A target tyrosine, set among leucines and a tryptophan on a greasy helix, marked the middle of the binding site. The target was a peptidase S24/S26A/S26B/S26C domain-containing protein from Bacillota, and the binder was a helical minibinder of 89 residues. All structures and changes in binding were computed, and none was checked by experiment.

Target sequence: MQIKNTSINDLYPVIAQLLENQDVKLIIKGNSMYPLLRSNVDSVVLTKKNKIKKYDVLFYKRENGEYIIHRLIGKKDNAFSMAGDFETELEYPIYEHQVIAVIRSFYRGKKHISCSNLLYKAYSFLWVMLFPNRSLIIAAIKKARYALQNKRWKLL

Starting binder: MKKEKKEEKILKKVIKKIKKQKRKLLKKGNPKAFDIYVLLLLAGALESMDDGKSVDKLKKIVIKTGKLLSKGDKKVIEIVIKMVKRLEN

Folding the sequences together gives this model.
Amino acid sequence: MQIKNTSINDLYPVIAQLLENQDVKLIIKGNSMYPLLRSNVDSVVLTKKNKIKKYDVLFYKRENGEYIIHRLIGKKDNAFSMAGDFETELEYPIYEHQVIAVIRSFYRGKKHISCSNLLYKAYSFLWVMLFPNRSLIIAAIKKARYALQNKRWKLL
Amino acid sequence: MKKEKKEEKILKKVIKKIKKQKRKLLKKGNPKAFDIYVLLLLAGALESMDDGKSVDKLKKIVIKTGKLLSKGDKKVIEIVIKMVKRLEN
């Protein structure tokens, strides 16, 4: 069933319009921002683009029309390199005019966390600093998730 | 503004300690140990955010995680499983 993907794409132009006058809260769909944001559990609060900082999570539109929420990794030749927290490859170029909003805060379940929170800032800097090491780290996470879901960890 | 500058100093100190630990683990010739160390720090940071803890807690996690990693592979695997369990909740 692909209802949620279709529903999100239909709503994003409306969300961009709403952001002119208000912040918008969205439930995260998909795993690309894991482990920070868990699919169907966690939410983000989008605010209209103002000032883009290292290593903000941005709401932007790809050239193919897809709307994406991923992290700013770096900047080169006046364009952004982007990646989800659970991804190992950079998306480049993404231009500033494609950016619609910045995440100002998020919910981990019911816990509301501001992007100005120092632990979050530490997380974001650490996770970007580790971008070259991500493939091994993500593989370890996936292996542990698989073991938990299949209850095989009981053999320890 | 005073609060922001104090918090930035703490963050810089934490990053510096993590960089020191990277060099230490690479000297021992186990580059996978650093990746696991960082995963433990990330999970500790997320858990601390969920619990509403301060950045001083992260400094303690940096130290504890380094000690834990030197105790052996079985302990590390158990901690990784526990962390993933927490992340799924």

Each design was made from, and compared with, the best one so far, called the incumbent.

## Design 1

L11R+L42R+S54L+E88D was predicted to diminish binding. No reliable bound arrangement emerged. Binder Leu11 had rested against target Leu118 and Ala122, and Leu42 against target Tyr123, Leu126 and Trp127. Charged arginines probably suited these nonpolar patches poorly, although no replacement was isolated. The starting binder remained the incumbent.

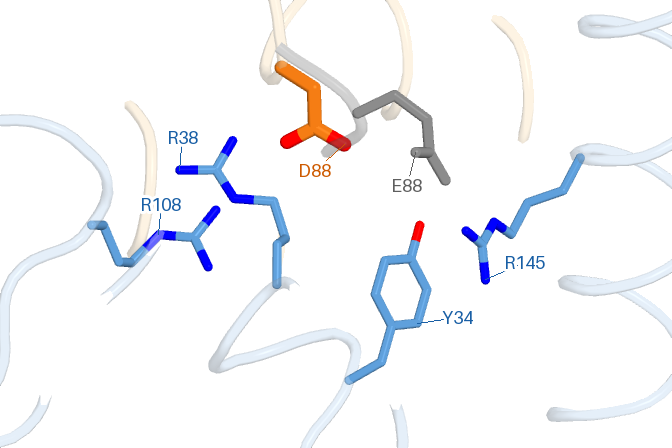
E88D on the earlier pose near target Tyr34 and Arg145, with the old side chain gray, the new one orange and target residues blue. In every panel, a dashed line is a polar contact in that particular model; the discussion ignores those that don't recur across predictions.

## Design 2

I15L+L58Y was predicted to boost binding and became the incumbent. Binder position 15, in the first helix, still met target Phe125, and position 58, in the third, still met target Leu119. Binder Asp35 lost its hydrogen bond to target Asn133. A closer fit was possible, but the contacts did not explain the gain.

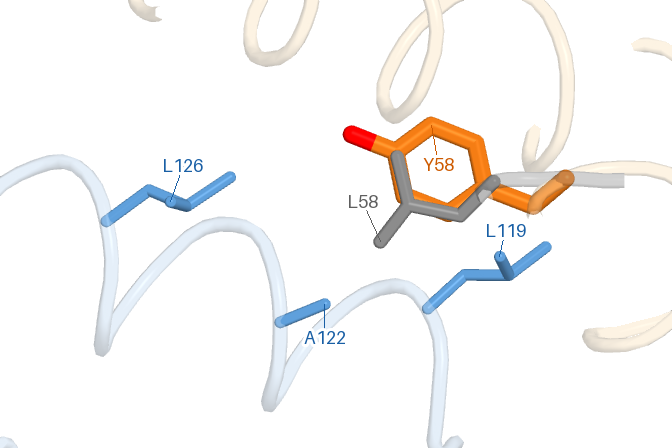
L58Y with target Leu119, Ala122 and Leu126.

## Design 3

I81W+N89A was predicted to be harmless but brought no gain, and was dropped. In the binder's fourth helix, Ile81 had contacted target Leu148, whereas tryptophan only grazed target Ala144. Binder position 89 stayed marginal, suggesting that this edge contributed little.

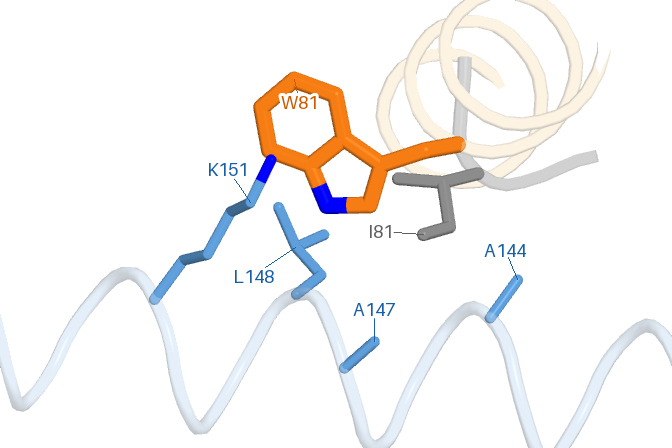
I81W with target Ala144, Ala147 and Leu148.

## Design 4

The prediction for L15M+D35I+L41I+L42I was a boost in binding, and all four replacements were carried forward. Binder Met15 reached target Ala122 and Leu126. In the second helix, Asp35 had only brushed target Leu136, while isoleucine settled against it and Ala140. Binder positions 41 and 42 kept their partners. Removing a charge from a nonpolar patch plausibly helped, but was not tested alone.

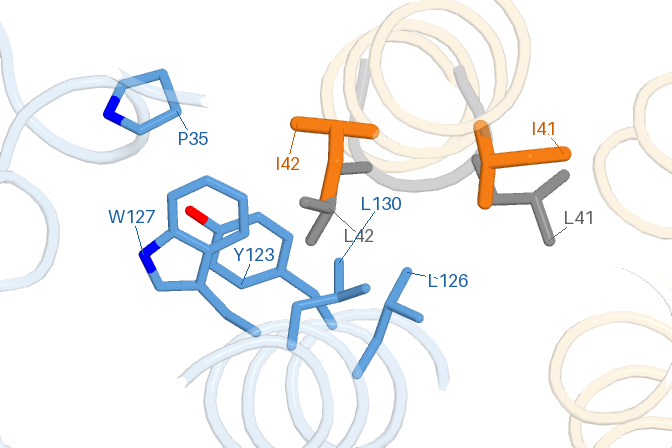
L42I and L41I with target Tyr123, Leu126 and Trp127.

## Design 5

I18Y+F34L+M49W+L87Q was predicted to be very harmful and was discarded. Binder Met49 had nestled among target Ile113, Leu119, Tyr120 and Tyr123. Tryptophan left Tyr123 for target Leu36, Phe106 and Arg108, and the binder shifted. Binder Tyr18 gained contact, but Leu34 and Gln87 disengaged. The bulky indole may have displaced the second helix.

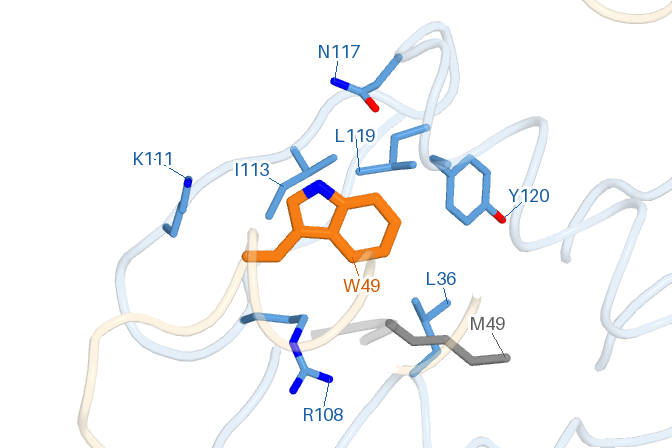
M49W, with the old binder laid onto the new pose, near target Ile113, Leu119 and Tyr120.

## Design 6

F34L+E78V was predicted to leave binding about the same, so the incumbent stood. Binder Phe34 had lain against target Asn133 and Ile137, but leucine merely skimmed Asn133. Binder position 78 lost target Trp153. These contacts appeared dispensable, making F34L an unlikely sole cause of the previous decline.

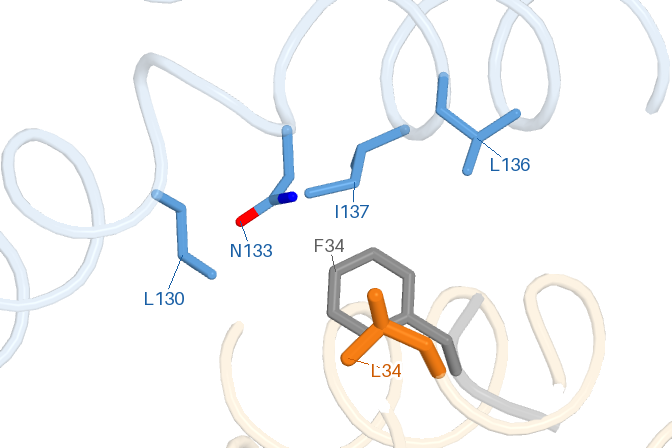
F34L with target Leu130, Asn133 and Ile137.

## Design 7

Binding was predicted to diminish with I18V+I41L+L46F+E88A, which was not kept. Binder Ala88 gave up glutamate's hydrogen bond to target Tyr34 and salt bridge to target Arg145. Binder Val18 gained contact and Leu41 drew away. Phe46 retained leucine's target partners, Pro35, Leu36, Arg108 and Tyr123, but neighboring binder Met49 lost Tyr123. Either crowding or the lost polar bonds could have been responsible.

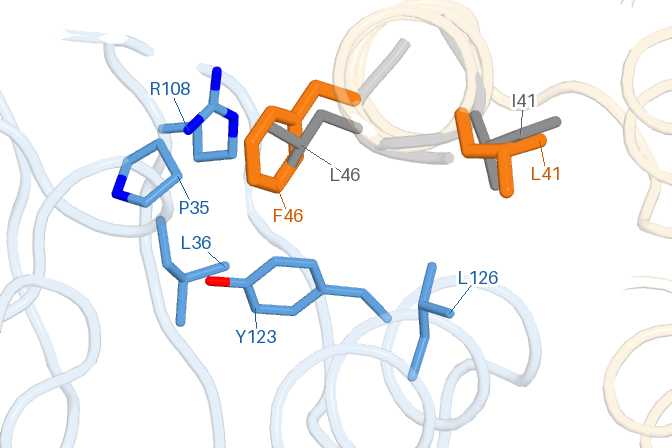
L46F and I41L with target Pro35, Leu36, Tyr123 and Leu126.

## Design 8

D50E+V55I was predicted to be helpful and became the incumbent. Binder Asp50 had by then drifted from target Arg108 and only grazed target Lys111. The longer glutamate restored the starting binder's salt bridge to Arg108. Binder Ile55 reached target Leu118, which valine had no longer held steadily. Each side chain gained one carbon, and either may have closed a gap.

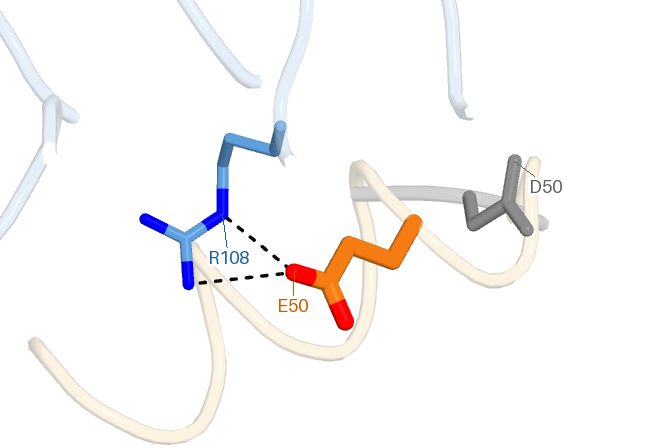
D50E near target Arg108, with the old binder laid onto the new pose.

## Design 9

I35Y+L46Y+S54F+I55L was predicted to diminish binding sharply and was rejected. The binder could not be placed reliably. Its Ile35 had fitted against target Leu136 and Ile137, Leu46 beside target Pro35 and Tyr123, and Ile55 against target Leu118, with Ser54 near target Leu119. Three new aromatic rings may have overfilled the interface.

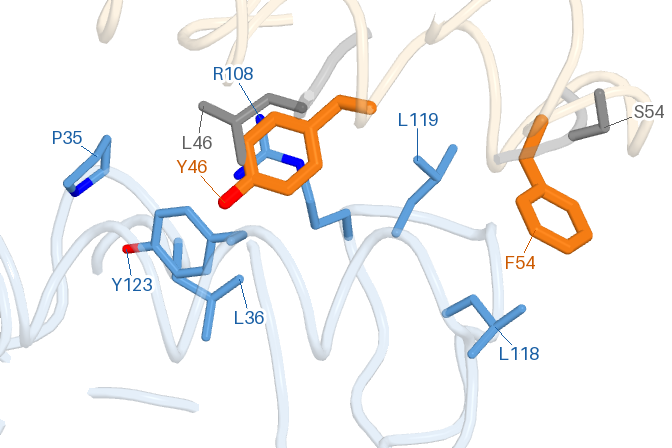
L46Y and S54F with target Pro35, Leu36, Leu119 and Tyr123.

## Design 10

A45S+E88L was predicted to be neutral and was not adopted. Binder position 45 stayed small and only lightly touched target Tyr123. Binder Glu88 had no steady partner in this incumbent, so removing its charge probably cost little. Leu88 made a backbone hydrogen bond to target Tyr34.

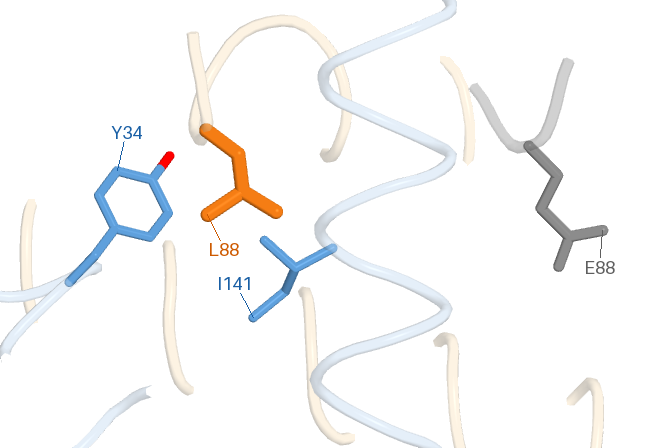
E88L near target Tyr34 and Ile141, with the old binder laid onto the new pose.

## Design 11

No real change in binding was predicted for L11W+R86M, and the incumbent stayed. Binder Trp11 kept leucine's contacts with target Lys121, Ala122 and Phe125 and added a hydrogen bond to the backbone of target Leu118. Binder position 86 remained unengaged. Position 11 apparently had room for a large hydrophobic ring without profiting from it.

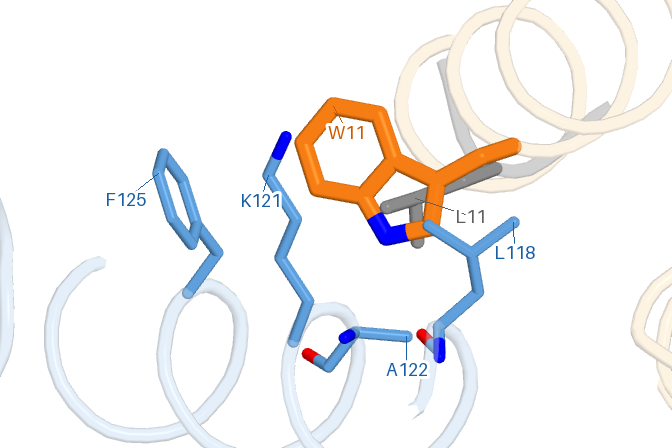
L11W with target Leu118, Lys121, Ala122 and Phe125.

## Design 12

I35W+L39M+Y58F+E88D was predicted to be strongly harmful and was set aside. Binder Trp35 exchanged isoleucine's target partners, Leu136 and Ile137, for Ala140. Binder Met39 and Phe58 kept theirs, while Asp88 bonded to target Tyr34 and Arg145. As in design 9, a large ring at position 35 accompanied a large decline, suggesting limited room without proving it.

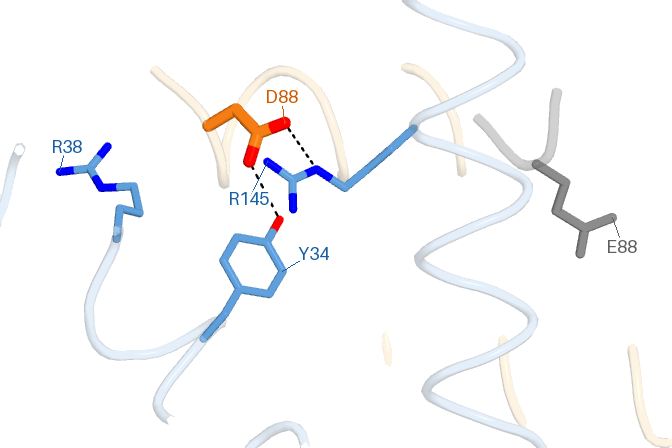
E88D near target Tyr34 and Arg145, with the old binder laid onto the new pose.

## Design 13

Predicted to be harmless, V38W+E50Q nonetheless failed to displace the incumbent. Binder Trp38 added target Leu126 and Met129 to valine's contacts with Leu130 and Ile137. Binder Gln50 replaced the salt bridge to target Arg108 with hydrogen bonds. A neutral polar partner may therefore have sufficed, unless the two replacements offset each other.

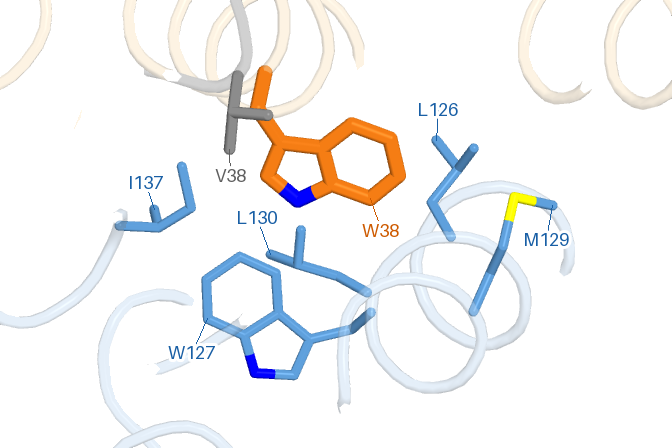
V38W with target Leu126, Met129, Leu130 and Ile137.

## Design 14

A45F+E88D was predicted to diminish binding and was dropped. Binder Ala45 had scarcely reached target Tyr123, whereas phenylalanine pressed against it and target Leu119, Ala122 and Leu126. Binder Asp88 again engaged target Tyr34 and Arg145. Binder Ile41 lost Leu126 and Ile35 lost target Ile137, so the ring may have wedged the helices apart.

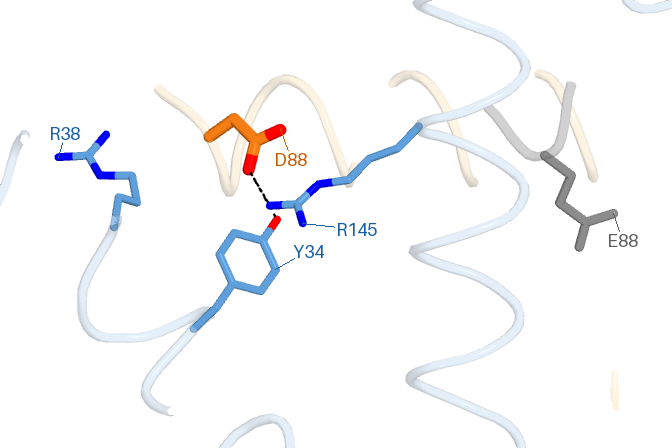
E88D near target Tyr34, Arg38 and Arg145, with the old binder laid onto the new pose.

## Design 15

L87F+E88D was predicted neither to boost nor to diminish binding, leaving the incumbent in place. Binder Phe87 met target Tyr34, Pro35 and Ile141, where leucine had been unengaged, and Asp88 repeated its polar bonds. The apparent tolerance of Asp88 pointed to Phe45 as the likelier liability in design 14.

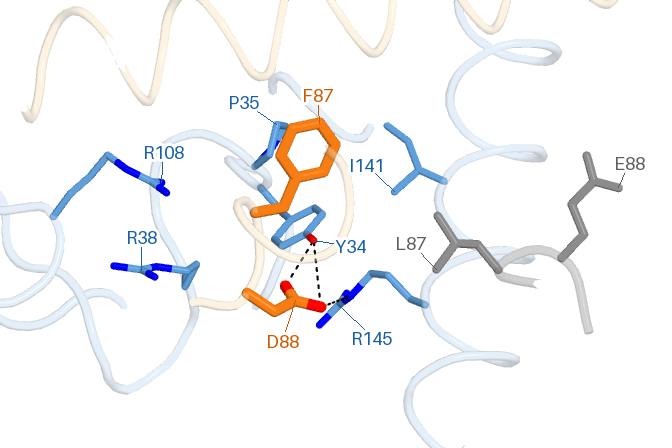
L87F and E88D near target Tyr34, Pro35 and Arg145, with the old binder laid onto the new pose.

## Design 16

A large drop in binding was predicted for F34Y+I41E, which was discarded. Binder Tyr34 hydrogen-bonded to target Asn133 but lost phenylalanine's contact with target Leu130. Binder Glu41 largely withdrew from target Leu126, which isoleucine had covered. A carboxylate beside that leucine was the more plausible cause, though the new hydroxyl was not excluded.

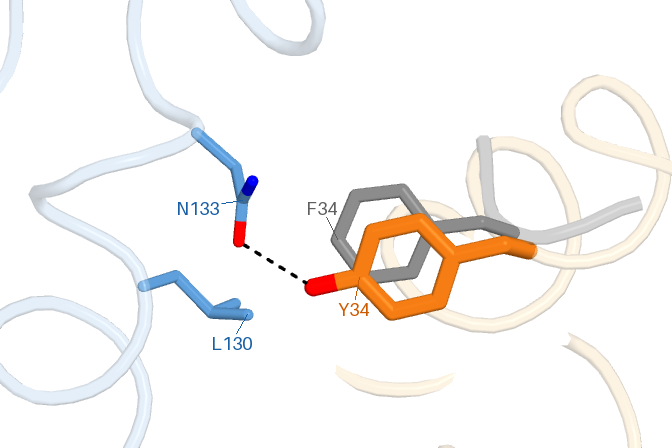
F34Y with target Leu130 and Asn133.

## Design 17

E7W+L11Q was predicted to be severely harmful and was not retained. Binder position 7 still touched target Leu118. Binder Gln11, however, lost target Lys121 and Ala122 and only skimmed Phe125. Together with the arginine and tryptophan variants, this suggested that position 11 needed a hydrophobic side chain.

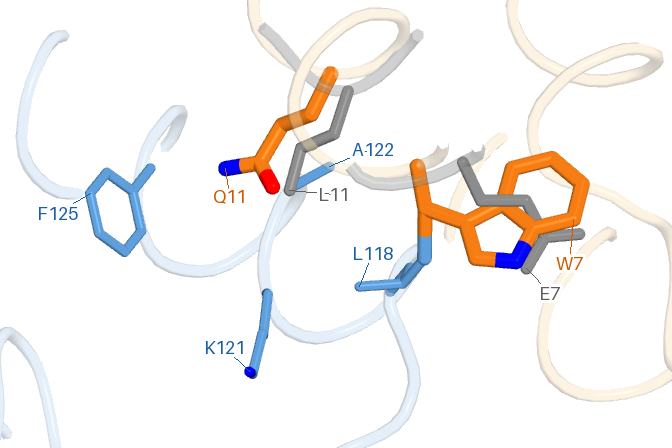
L11Q and E7W with target Leu118, Lys121, Ala122 and Phe125.

## The final binder

Design 8 was the best overall, with a confidently modelled interface and far better predicted binding than the start. It carried I15M+D35I+L41I+L42I+D50E+V55I+L58Y.

Final binder: MKKEKKEEKILKKVMKKIKKQKRKLLKKGNPKAFIIYVLLIIAGALESMEDGKSIDKYKKIVIKTGKLLSKGDKKVIEIVIKMVKRLEN

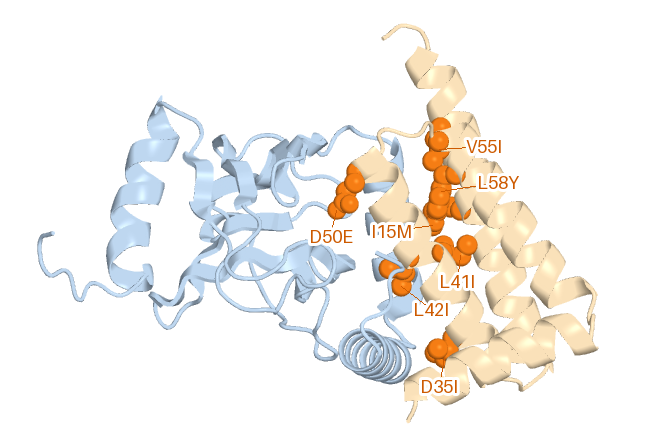
The final complex, with the target pale blue, the binder pale orange and side chains that differ from the start as orange spheres.

## What the target favored

The predictions favored medium-sized hydrophobic side chains along the binder's second helix: Ile35, Val38 and Leu39 against target Leu136, Ile137 and Ile141; Ile41 and Ile42 against Leu126; and Leu46 and Met49 around Tyr123. Binder Leu11 and Met15 covered target Ala122 and Phe125, while Ile55 and Tyr58 covered Leu118 and Leu119. Target Arg108 suited a long acidic or polar side chain at binder position 50.

Extra contacts from binder positions 11, 38, 87 and 88 brought no predicted gain. With the caveat that replacements were always tested in groups, the predictions favored keeping position 45 small, avoiding charged or polar side chains at 11, 41 and 42, and avoiding large rings at 35, 46 and 49.